# Designing a minibinder for a SnoaL-like polyketide cyclase from Halobacteria

Target sequence: MATEPQTAKAVVRRYTEEGYNEENPAVIEETVADDVVVHGLHGVDGSLHGSDAYLEWAGDLFRAMPDAEVETESLIAEGDMAAVHWTISGTQEGQLGELPATGESFTMRALAFFRIEDGEIVEKWYNPDELSMLQQLGLTD

Starting binder sequence: MSLEEFKERAEEYRDRAREKIEEKGEEKLGGLPAGDVDPRYQMMVRLAEASEEDREELEKMLDILEERLDAVR

This is the structural model for those sequences.
């Protein structure tokens, strides 16, 4: 029987539940590496490098969508890798990067992929259903 | 599905994503995994190789990627 990689799952679950769902940037700082690289963030052109930039983005997210919630549908991990399926909801009350405030709400599917080293997230590929989100927010033709 | 079937399906997704890049440009894919060197594609294959029990959930994730790829105009 395969052994579940508890460290990777534990890191991602804490990052999600205690970091994002409780809007606690200290937990996000503890779970990501100083040199973290994050791809695919809403309103960001290209990738974010470094925990300082990422924490600034997370702070902006909490201010823009204070009602945001992340539900973990499945979380798979092995060794230094994890993949997650999330359902994410929120209301776009404030600007987030280049995403303008609309006051509208959304619920979308998202995938995310993580590389973990020494109990910290060193790379994240955020893969939201962005078209669906933008349609619900009224930001598409 | 078997590991071989999963890999074949993931390869088909990779090929379709590459075709969409050639037709629409990478920026119109909205962050979807594309190309045969994409770490996300490689990670899904490695995770499927590591655990038969997790393969069903990885199939659902592949379903989501395929649906999103089909929605790209």
């Amino acid at each position: 029987m395969a052994t579940e990689p508890q460290t990777a799952k534990a890191v991602v679950r804490r990052y999600t539940e205690e970091g994002y769902n409780e809007e606690n940037p200290a937990v996000i700082e503890e779970t990501v590496a100083d040199d973290v690289v994050v791809h695919g963030l809403h309103g960001v052109d290209g990738s974010l490098h470094g925990s300082d930039a990422y924490l600034e983005w997370a702070g902006d997210l909490f201010r823009a969508m204070p009602d945001a919630e992340v539900e973990t549908e499945s979380l798979i991990a092995e060794g230094d890798m994890a993949a997650v399926h999330w359902t994410i909801s929120g209301t776009q009350e404030g600007q987030l990067g280049e995403l303008p405030a609309t006051g509208e709400s959304f619920t979308m599917r998202a995938l995310a992929f993580f590389r973990i080293e020494d109990g910290e997230i060193v790379e994240k590929w955020y893969n939201p259903d962005e078209l669906s989100m933008l349609q619900q927010l009224g930001l598409t033709d | 599905m078997s590991l071989e079937e999963f890999k074949e399906r993931a390869e088909e997704y990779r090929d379709r994503a590459r075709e969409k890049i050639e037709e629409k440009g990478e920026e119109k894919l909205g962050g979807l995994p594309a190309g045969d060197v994409d770490p996300r594609y490689q990670m899904m294959v490695r995770l499927a190789e590591a655990s038969e029990e997790d393969r069903e959930e990885l199939e659902k994730m592949l379903d989501i990627l395929e649906e999103r790829l089909d929605a790209v105009r």

All structures and binding outcomes here are computed predictions, not measurements.

## Round 1

Q: By your best estimate, does changing binder leucine 32 to methionine and arginine 46 to histidine strengthen, weaken or preserve binding?

A: Preserves it, by this estimate, so the starting design remains the reference, the best so far. In the binder's loop, Leu32 grazes target Asn127, while Met32 finds no lasting partner. On helix 2, His46 keeps arginine's contact with target Met81 and adds Glu78, to no evident benefit.

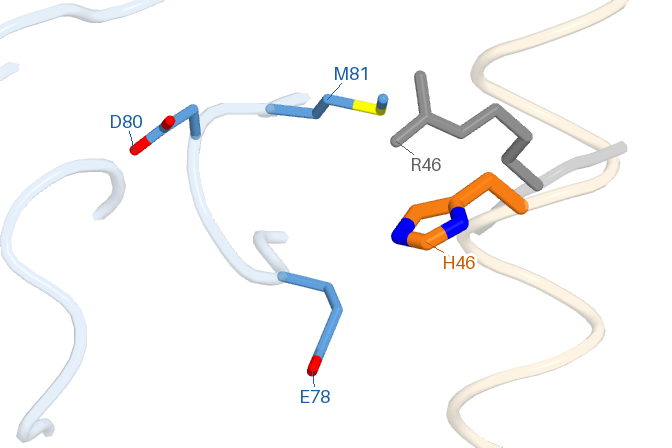
Arginine 46 to histidine, with the old side chain gray, the new one orange and target Glu78, Asp80 and Met81 blue. In every panel, a dashed line is a polar contact in that particular model; some don't hold up in repeat predictions, and the text doesn't count them.

## Round 2

Q: Is changing arginine 46 to tryptophan and leucine 65 to threonine likely to make the binder stickier?

A: No, likely less sticky, and both changes are dropped. Trp46 reaches target Glu78 as well as Met81, but binder Leu47 loses Met81. On helix 3, Leu65 rests against target Leu111, which the shorter, polar threonine hardly reaches. Either loss of hydrophobic packing could explain the decline.

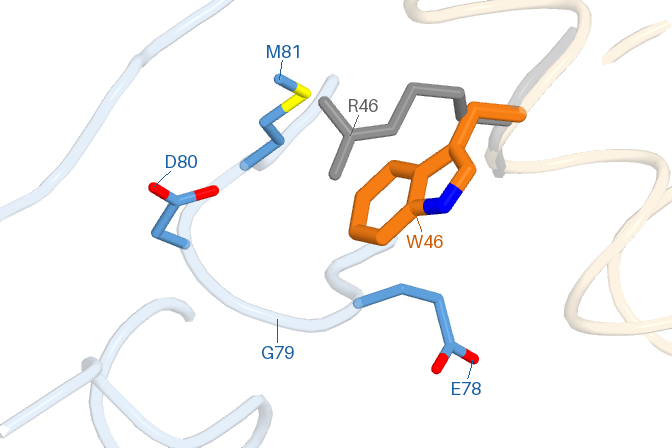
Arginine 46 to tryptophan, beside target Glu78, Asp80 and Met81.

## Round 3

Q: Does changing binder glutamates 53 and 57 to alanine reduce affinity?

A: No, predicted affinity seems steady, and the reference stands. Position 53 on helix 3 has no stable target contact either way. Ala57 gives up target Ser74 but keeps Ile76, while binder Lys60 picks up target His85. Neither acid appears essential.

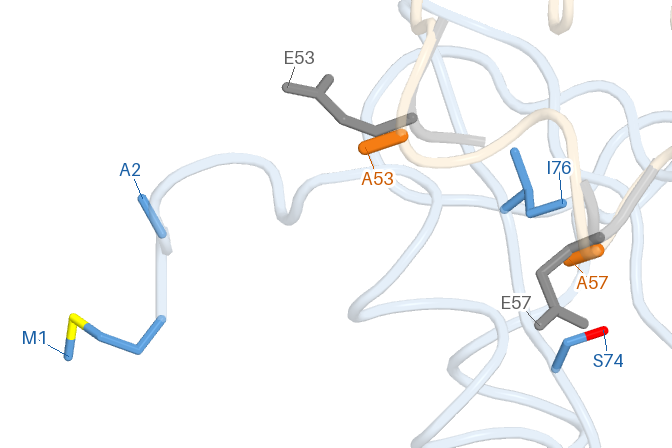
Glutamates 53 and 57 to alanine, with target Ser74 and Ile76.

## Round 4

Q: Is binding gained or reduced on changing binder leucine 47 to methionine and glutamate 53 to isoleucine?

A: Reduced, in the prediction, so neither is kept. Leu47 on helix 2 lies against target Ile76, Ala77, Glu78 and Met81; methionine loses Met81. The binder shifts, forming some new contacts but pulling its Pro39 and Met43 off target Trp125. Position 53 still touches nothing steadily, so the loss of leucine's branched shape is the likelier, though unproven, cause.

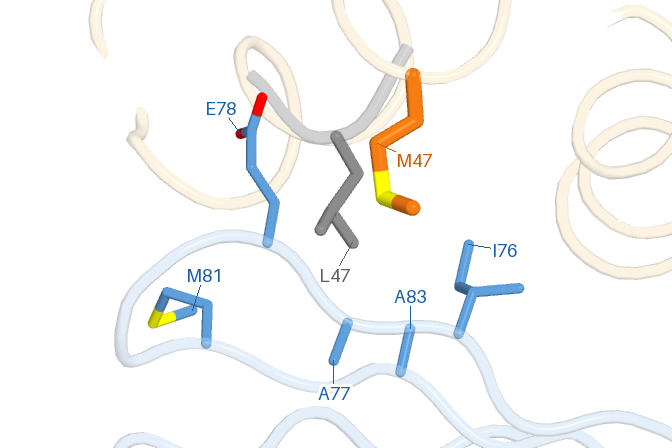
Leucine 47 to methionine, among target Ile76, Ala77, Glu78 and Met81.

## Round 5

Q: Briefly: binder methionine 44 to tyrosine plus methionine 61 to arginine, and binding?

A: Predicted to impair it severely; both are discarded. In the reference, Met44 meets target Phe113, and Met61 sits on target Ala83, Val84, His85 and Leu111. The variant cannot be placed reliably, so its contacts are unknown. A bulky ring could crowd Phe113, or a long, charged arginine could be costly to bury on that largely nonpolar patch.

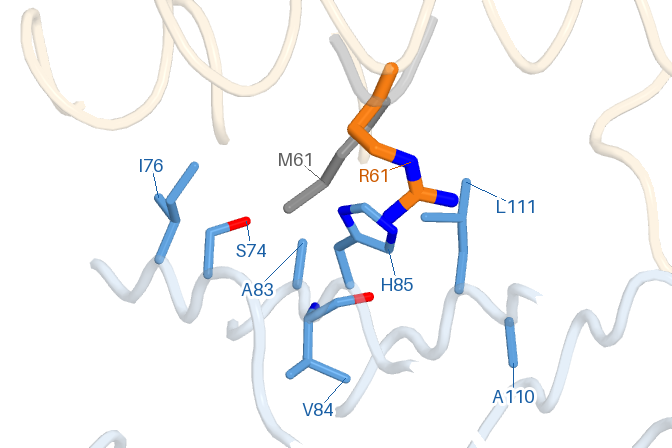
Methionine 61 to arginine, with the variant laid onto the earlier pose near target Ala83, Val84, His85 and Leu111.

## Round 6

Q: Would you estimate that changing binder arginine 40 to methionine strengthens, weakens or preserves binding?

A: Strengthens, by this estimate, and this becomes the reference. Arg40 on helix 2 lies against target Phe113 and Trp125 without a salt bridge. Met40 keeps Phe113 and trades Trp125 for Asn127. A neutral side chain probably helps because it avoids partly burying an unpaired charge.

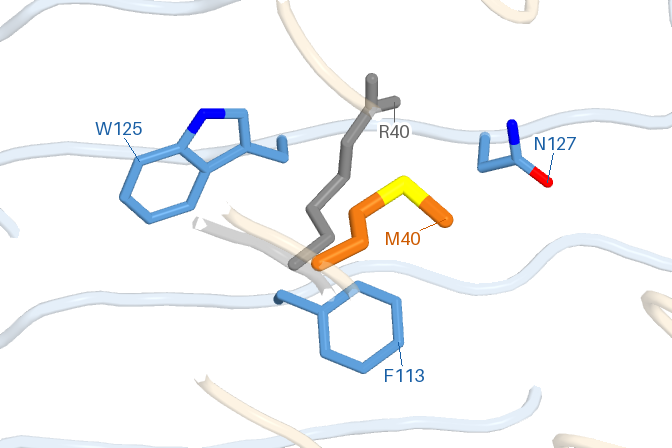
Arginine 40 to methionine, with target Phe113, Trp125 and Asn127.

## Round 7

Q: Is changing proline 39 to alanine likely to make the binder stickier?

A: No, likely unchanged, so proline stays. Both residues touch target Trp125 from helix 2, suggesting that a small nonpolar group is enough. An added contact between binder Ser51 and target Glu78 brings no clear gain.

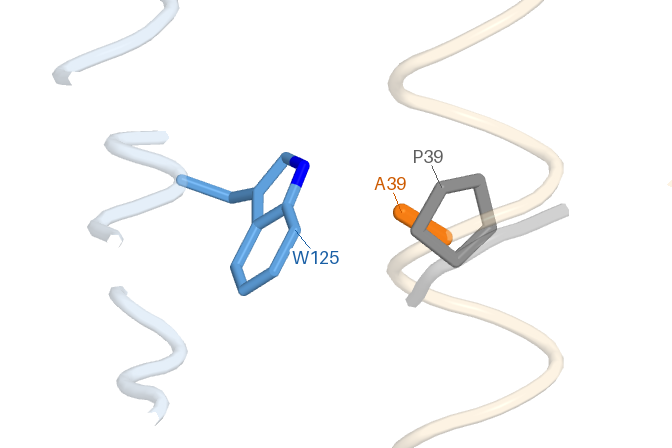
Proline 39 to alanine, against target Trp125.

## Round 8

Q: Does changing binder arginine 46 to glutamine reduce affinity?

A: No, modelled affinity holds steady, and the reference is retained. In that reference, Arg46 forms a salt bridge with target Asp80 and leans on Met81. Glutamine keeps only Met81. The bridge seems dispensable, perhaps because water competes for both charges.

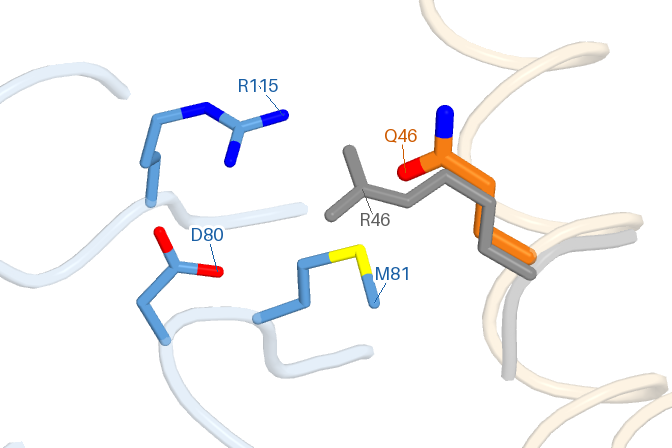
Arginine 46 to glutamine, near target Asp80 and Met81.

## Round 9

Q: Is binding gained or reduced on changing binder arginine 9 to lysine and arginine 68 to methionine?

A: Gained, as computed, and both enter the reference. Position 9 on helix 1 has no steady target contact before or after. On helix 3, Arg68 hydrogen-bonds to target Asn127 and the Pro128 backbone and touches Asp129. Met68 gives up those bonds and nestles against Asn127 and Asp129, while binder Leu65 also reaches Asn127. Packing that costs less to strip of water may explain the gain, though neither change is tested alone.

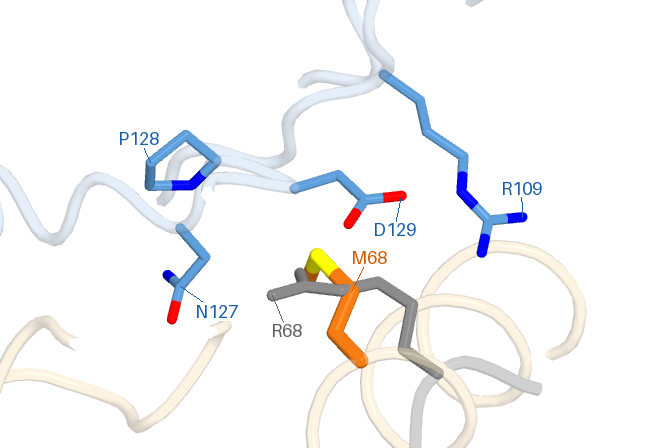
Arginine 68 to methionine, with target Asn127, Pro128 and Asp129.

## Round 10

Q: Briefly: binder isoleucine 64 to alanine, and binding?

A: No predicted effect; isoleucine remains. From helix 3, Ile64 covers target His85, Arg109 and Leu111, whereas alanine reaches only Arg109. The contacts do not explain why this loss costs so little.

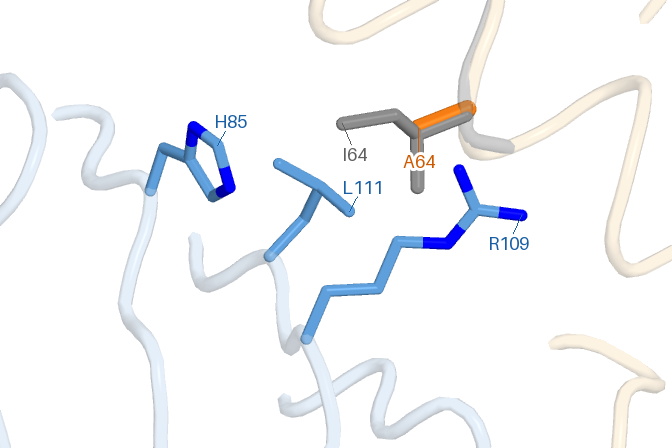
Isoleucine 64 to alanine, facing target His85, Arg109 and Leu111.

## Round 11

Q: What is your best estimate for binder glutamate 27 to serine with lysine 28 to isoleucine: stronger, weaker or preserved binding?

A: Preserved, by this estimate, and neither is adopted. Of these loop residues, only Lys28 brushes the target, at Asp45, and neither replacement makes a lasting contact. There seems to be little here to lose.

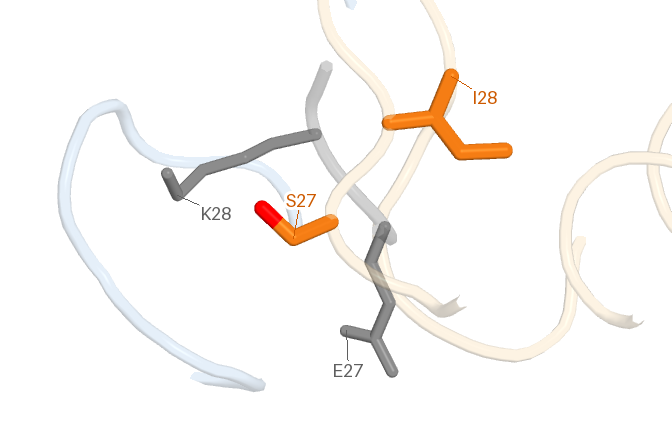
Lysine 28 to isoleucine and glutamate 27 to serine, with the old binder laid onto the new pose and no target residue close enough to draw.

## Round 12

Q: Is changing aspartate 54 to histidine and methionine 61 to asparagine likely to make the binder stickier?

A: No, likely unchanged, so the reference stands. His54 on helix 3 touches target Ile76 just as aspartate does. Asn61 keeps target Leu111 but lets go of Ala83, Val84 and His85. A smaller, neutral residue appears tolerable at 61, unless His54 masks a loss.

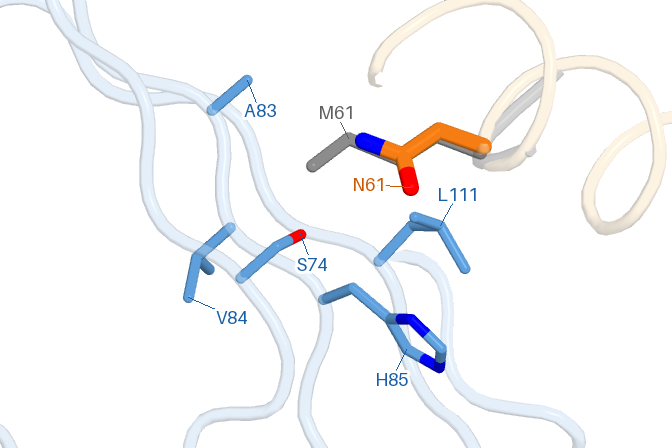
Methionine 61 to asparagine, with target Ala83, Val84, His85 and Leu111.

## Round 13

Q: Does changing binder leucine 32 to phenylalanine reduce affinity?

A: No, computed affinity seems steady, and leucine is kept. Leu32 has no regular partner in the current reference, and the ring only skims target Gly40 and Asn127, probably burying too little surface to matter.

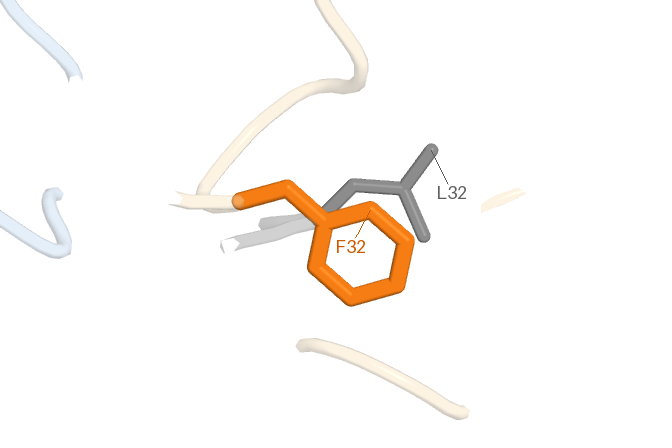
Leucine 32 to phenylalanine, with no target residue close enough to draw.

## Round 14

Q: Is binding gained or reduced on changing binder glutamate 57 to aspartate?

A: Neither; it is predicted to be unchanged, and glutamate stays. Glu57 hydrogen-bonds to target Ser74, while the shorter aspartate simply rests against Ser74 and Ile76. Together with the alanine in round 3, this suggests the bond is optional.

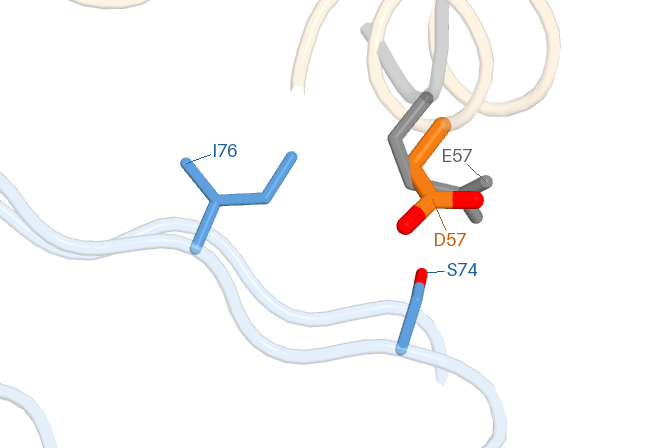
Glutamate 57 to aspartate, beside target Ser74 and Ile76.

## Round 15

Q: Briefly: binder aspartate 36 to methionine plus methionine 40 to glutamine, and binding?

A: No effect is expected, and neither is carried forward. On helix 2, Asp36 grazes target Trp125, whereas Met36 settles on target His39. Gln40 keeps target Phe113, adds Trp125 and hydrogen-bonds to Asn127. Although the paired changes could offset each other, this fits the idea that position 40 benefits mainly from being uncharged.

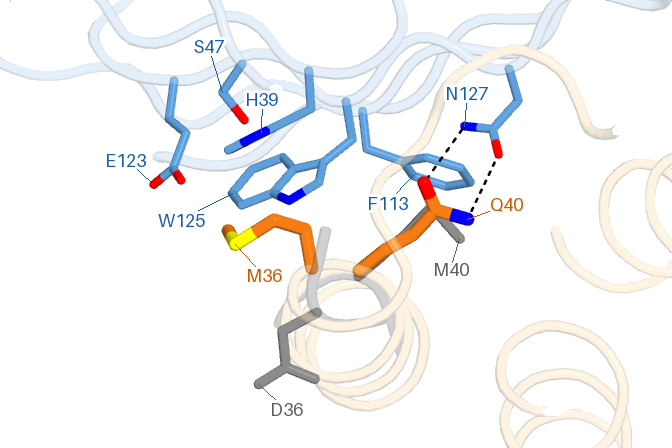
Methionine 40 to glutamine and aspartate 36 to methionine, with target His39, Phe113, Trp125 and Asn127.

## Round 16

Q: By your estimate, does changing binder glutamate 67 to asparagine strengthen, weaken or preserve binding?

A: Preserves it, by this estimate, leaving the reference in place. Glu67 on helix 3 forms a salt bridge with target Arg109, which the neutral asparagine scarcely reaches. This charge pair also appears to contribute little.

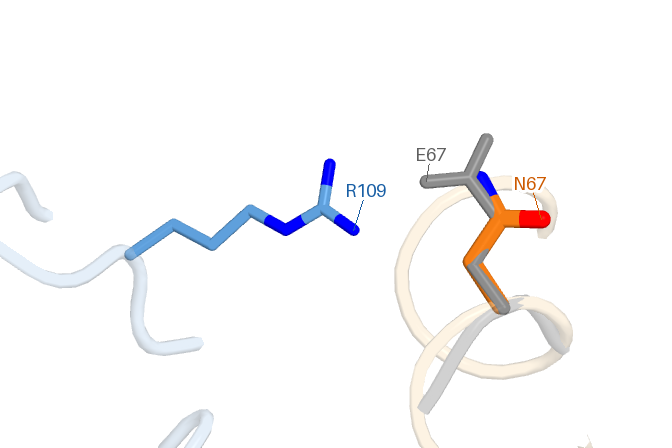
Glutamate 67 to asparagine, opposite target Arg109.

## Round 17

Q: Is changing glycine 30 to glutamate likely to make the binder stickier?

A: No, likely unchanged, and glycine remains. The loop glycine has no steady target contact, while glutamate reaches target Leu134. A leucine offers the acid no charge or hydrogen-bond partner, which may be why nothing is gained.

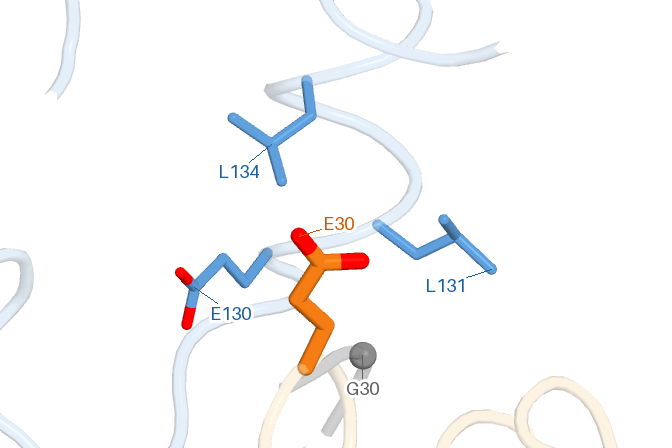
Glycine 30 to glutamate, near target Glu130, Leu131 and Leu134.

## Round 18

Q: Does changing binder glutamate 67 to aspartate and alanine 71 to aspartate reduce affinity?

A: No, predicted affinity is about level, and neither is kept. Asp67 preserves the salt bridge to target Arg109. Near the end of helix 3, Ala71 brushes target Leu131, while Asp71 approaches the like-charged target Asp129. Water may screen that repulsion.

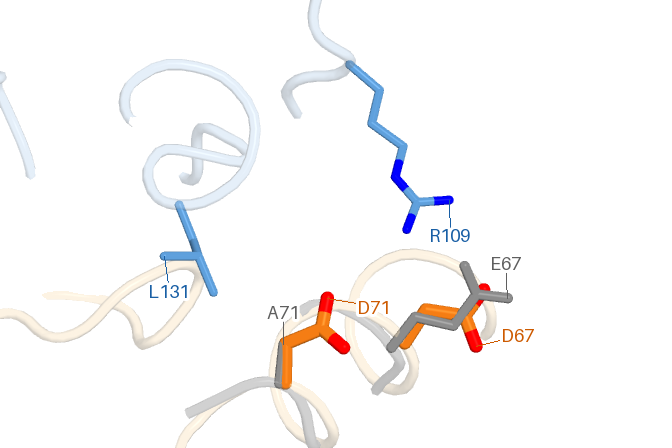
Glutamate 67 and alanine 71 to aspartate, with target Arg109 and Leu131.

## Round 19

Q: Is binding gained or reduced on changing binder proline 33 to threonine and aspartate 54 to asparagine?

A: Gained, according to the prediction, and both join the reference. Asn54 keeps aspartate's contact with target Ile76 and adds a hydrogen bond to the Ala77 backbone; its amide can donate such a bond, which a carboxylate cannot. Position 33 has no steady target contact either way, but binder Leu32 now meets target His39 and Gly40, and binder Asp36 meets target Trp125. The new bond, a resettled loop or both may be responsible.

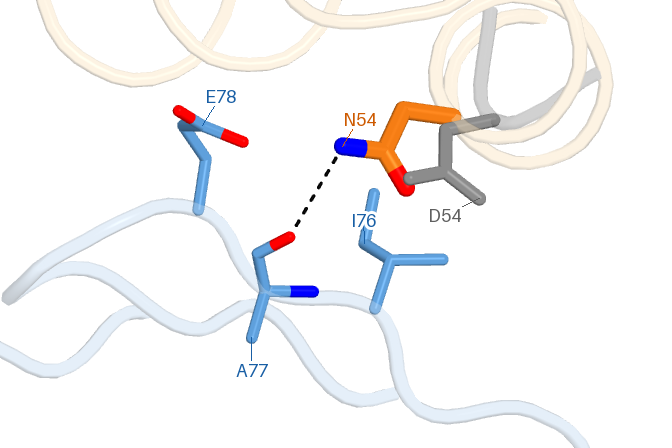
Aspartate 54 to asparagine, with target Ile76, Ala77 and Glu78.

## The resulting design

The best design is the reference after round 19, predicted with a confident interface to bind far better than the start. It carries Lys9, Thr33, Met40, Asn54 and Met68.

Final binder sequence: MSLEEFKEKAEEYRDRAREKIEEKGEEKLGGLTAGDVDPMYQMMVRLAEASEENREELEKMLDILEEMLDAVR

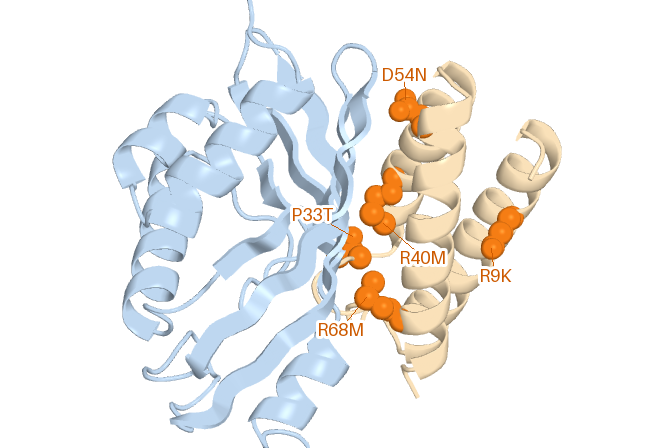
The final complex, with the target pale blue, the binder pale orange and side chains that differ from the start as orange spheres.

## What this target wants

The predictions favor largely nonpolar packing from helices 2 and 3 across the target's strands. Binder Pro39, Met40, Met43 and Met44 cover the patch around target Phe113 and Trp125. Binder Leu47 and Leu58 meet target Ile76, with Leu47 also reaching Met81, and binder Met61 and Leu65 meet target Leu111.

They favor a neutral residue at binder position 40, the only gain traced to a single change. Methionine at 68 against target Asn127 and Asp129, and asparagine at 54 bonding to the target Ala77 backbone, are also favored, though each arrives with a second change. Alanine suffices at 39 and 64, while the salt bridges from 46 and 67 and the hydrogen bond from 57 appear optional.

The combinations to avoid, as predicted, are Trp46 with Thr65, Met47 with Ile53, and above all Tyr44 with Arg61. The cautious course is to keep the leucines at 47 and 65 and to keep added bulk or charge away from 44 and 61.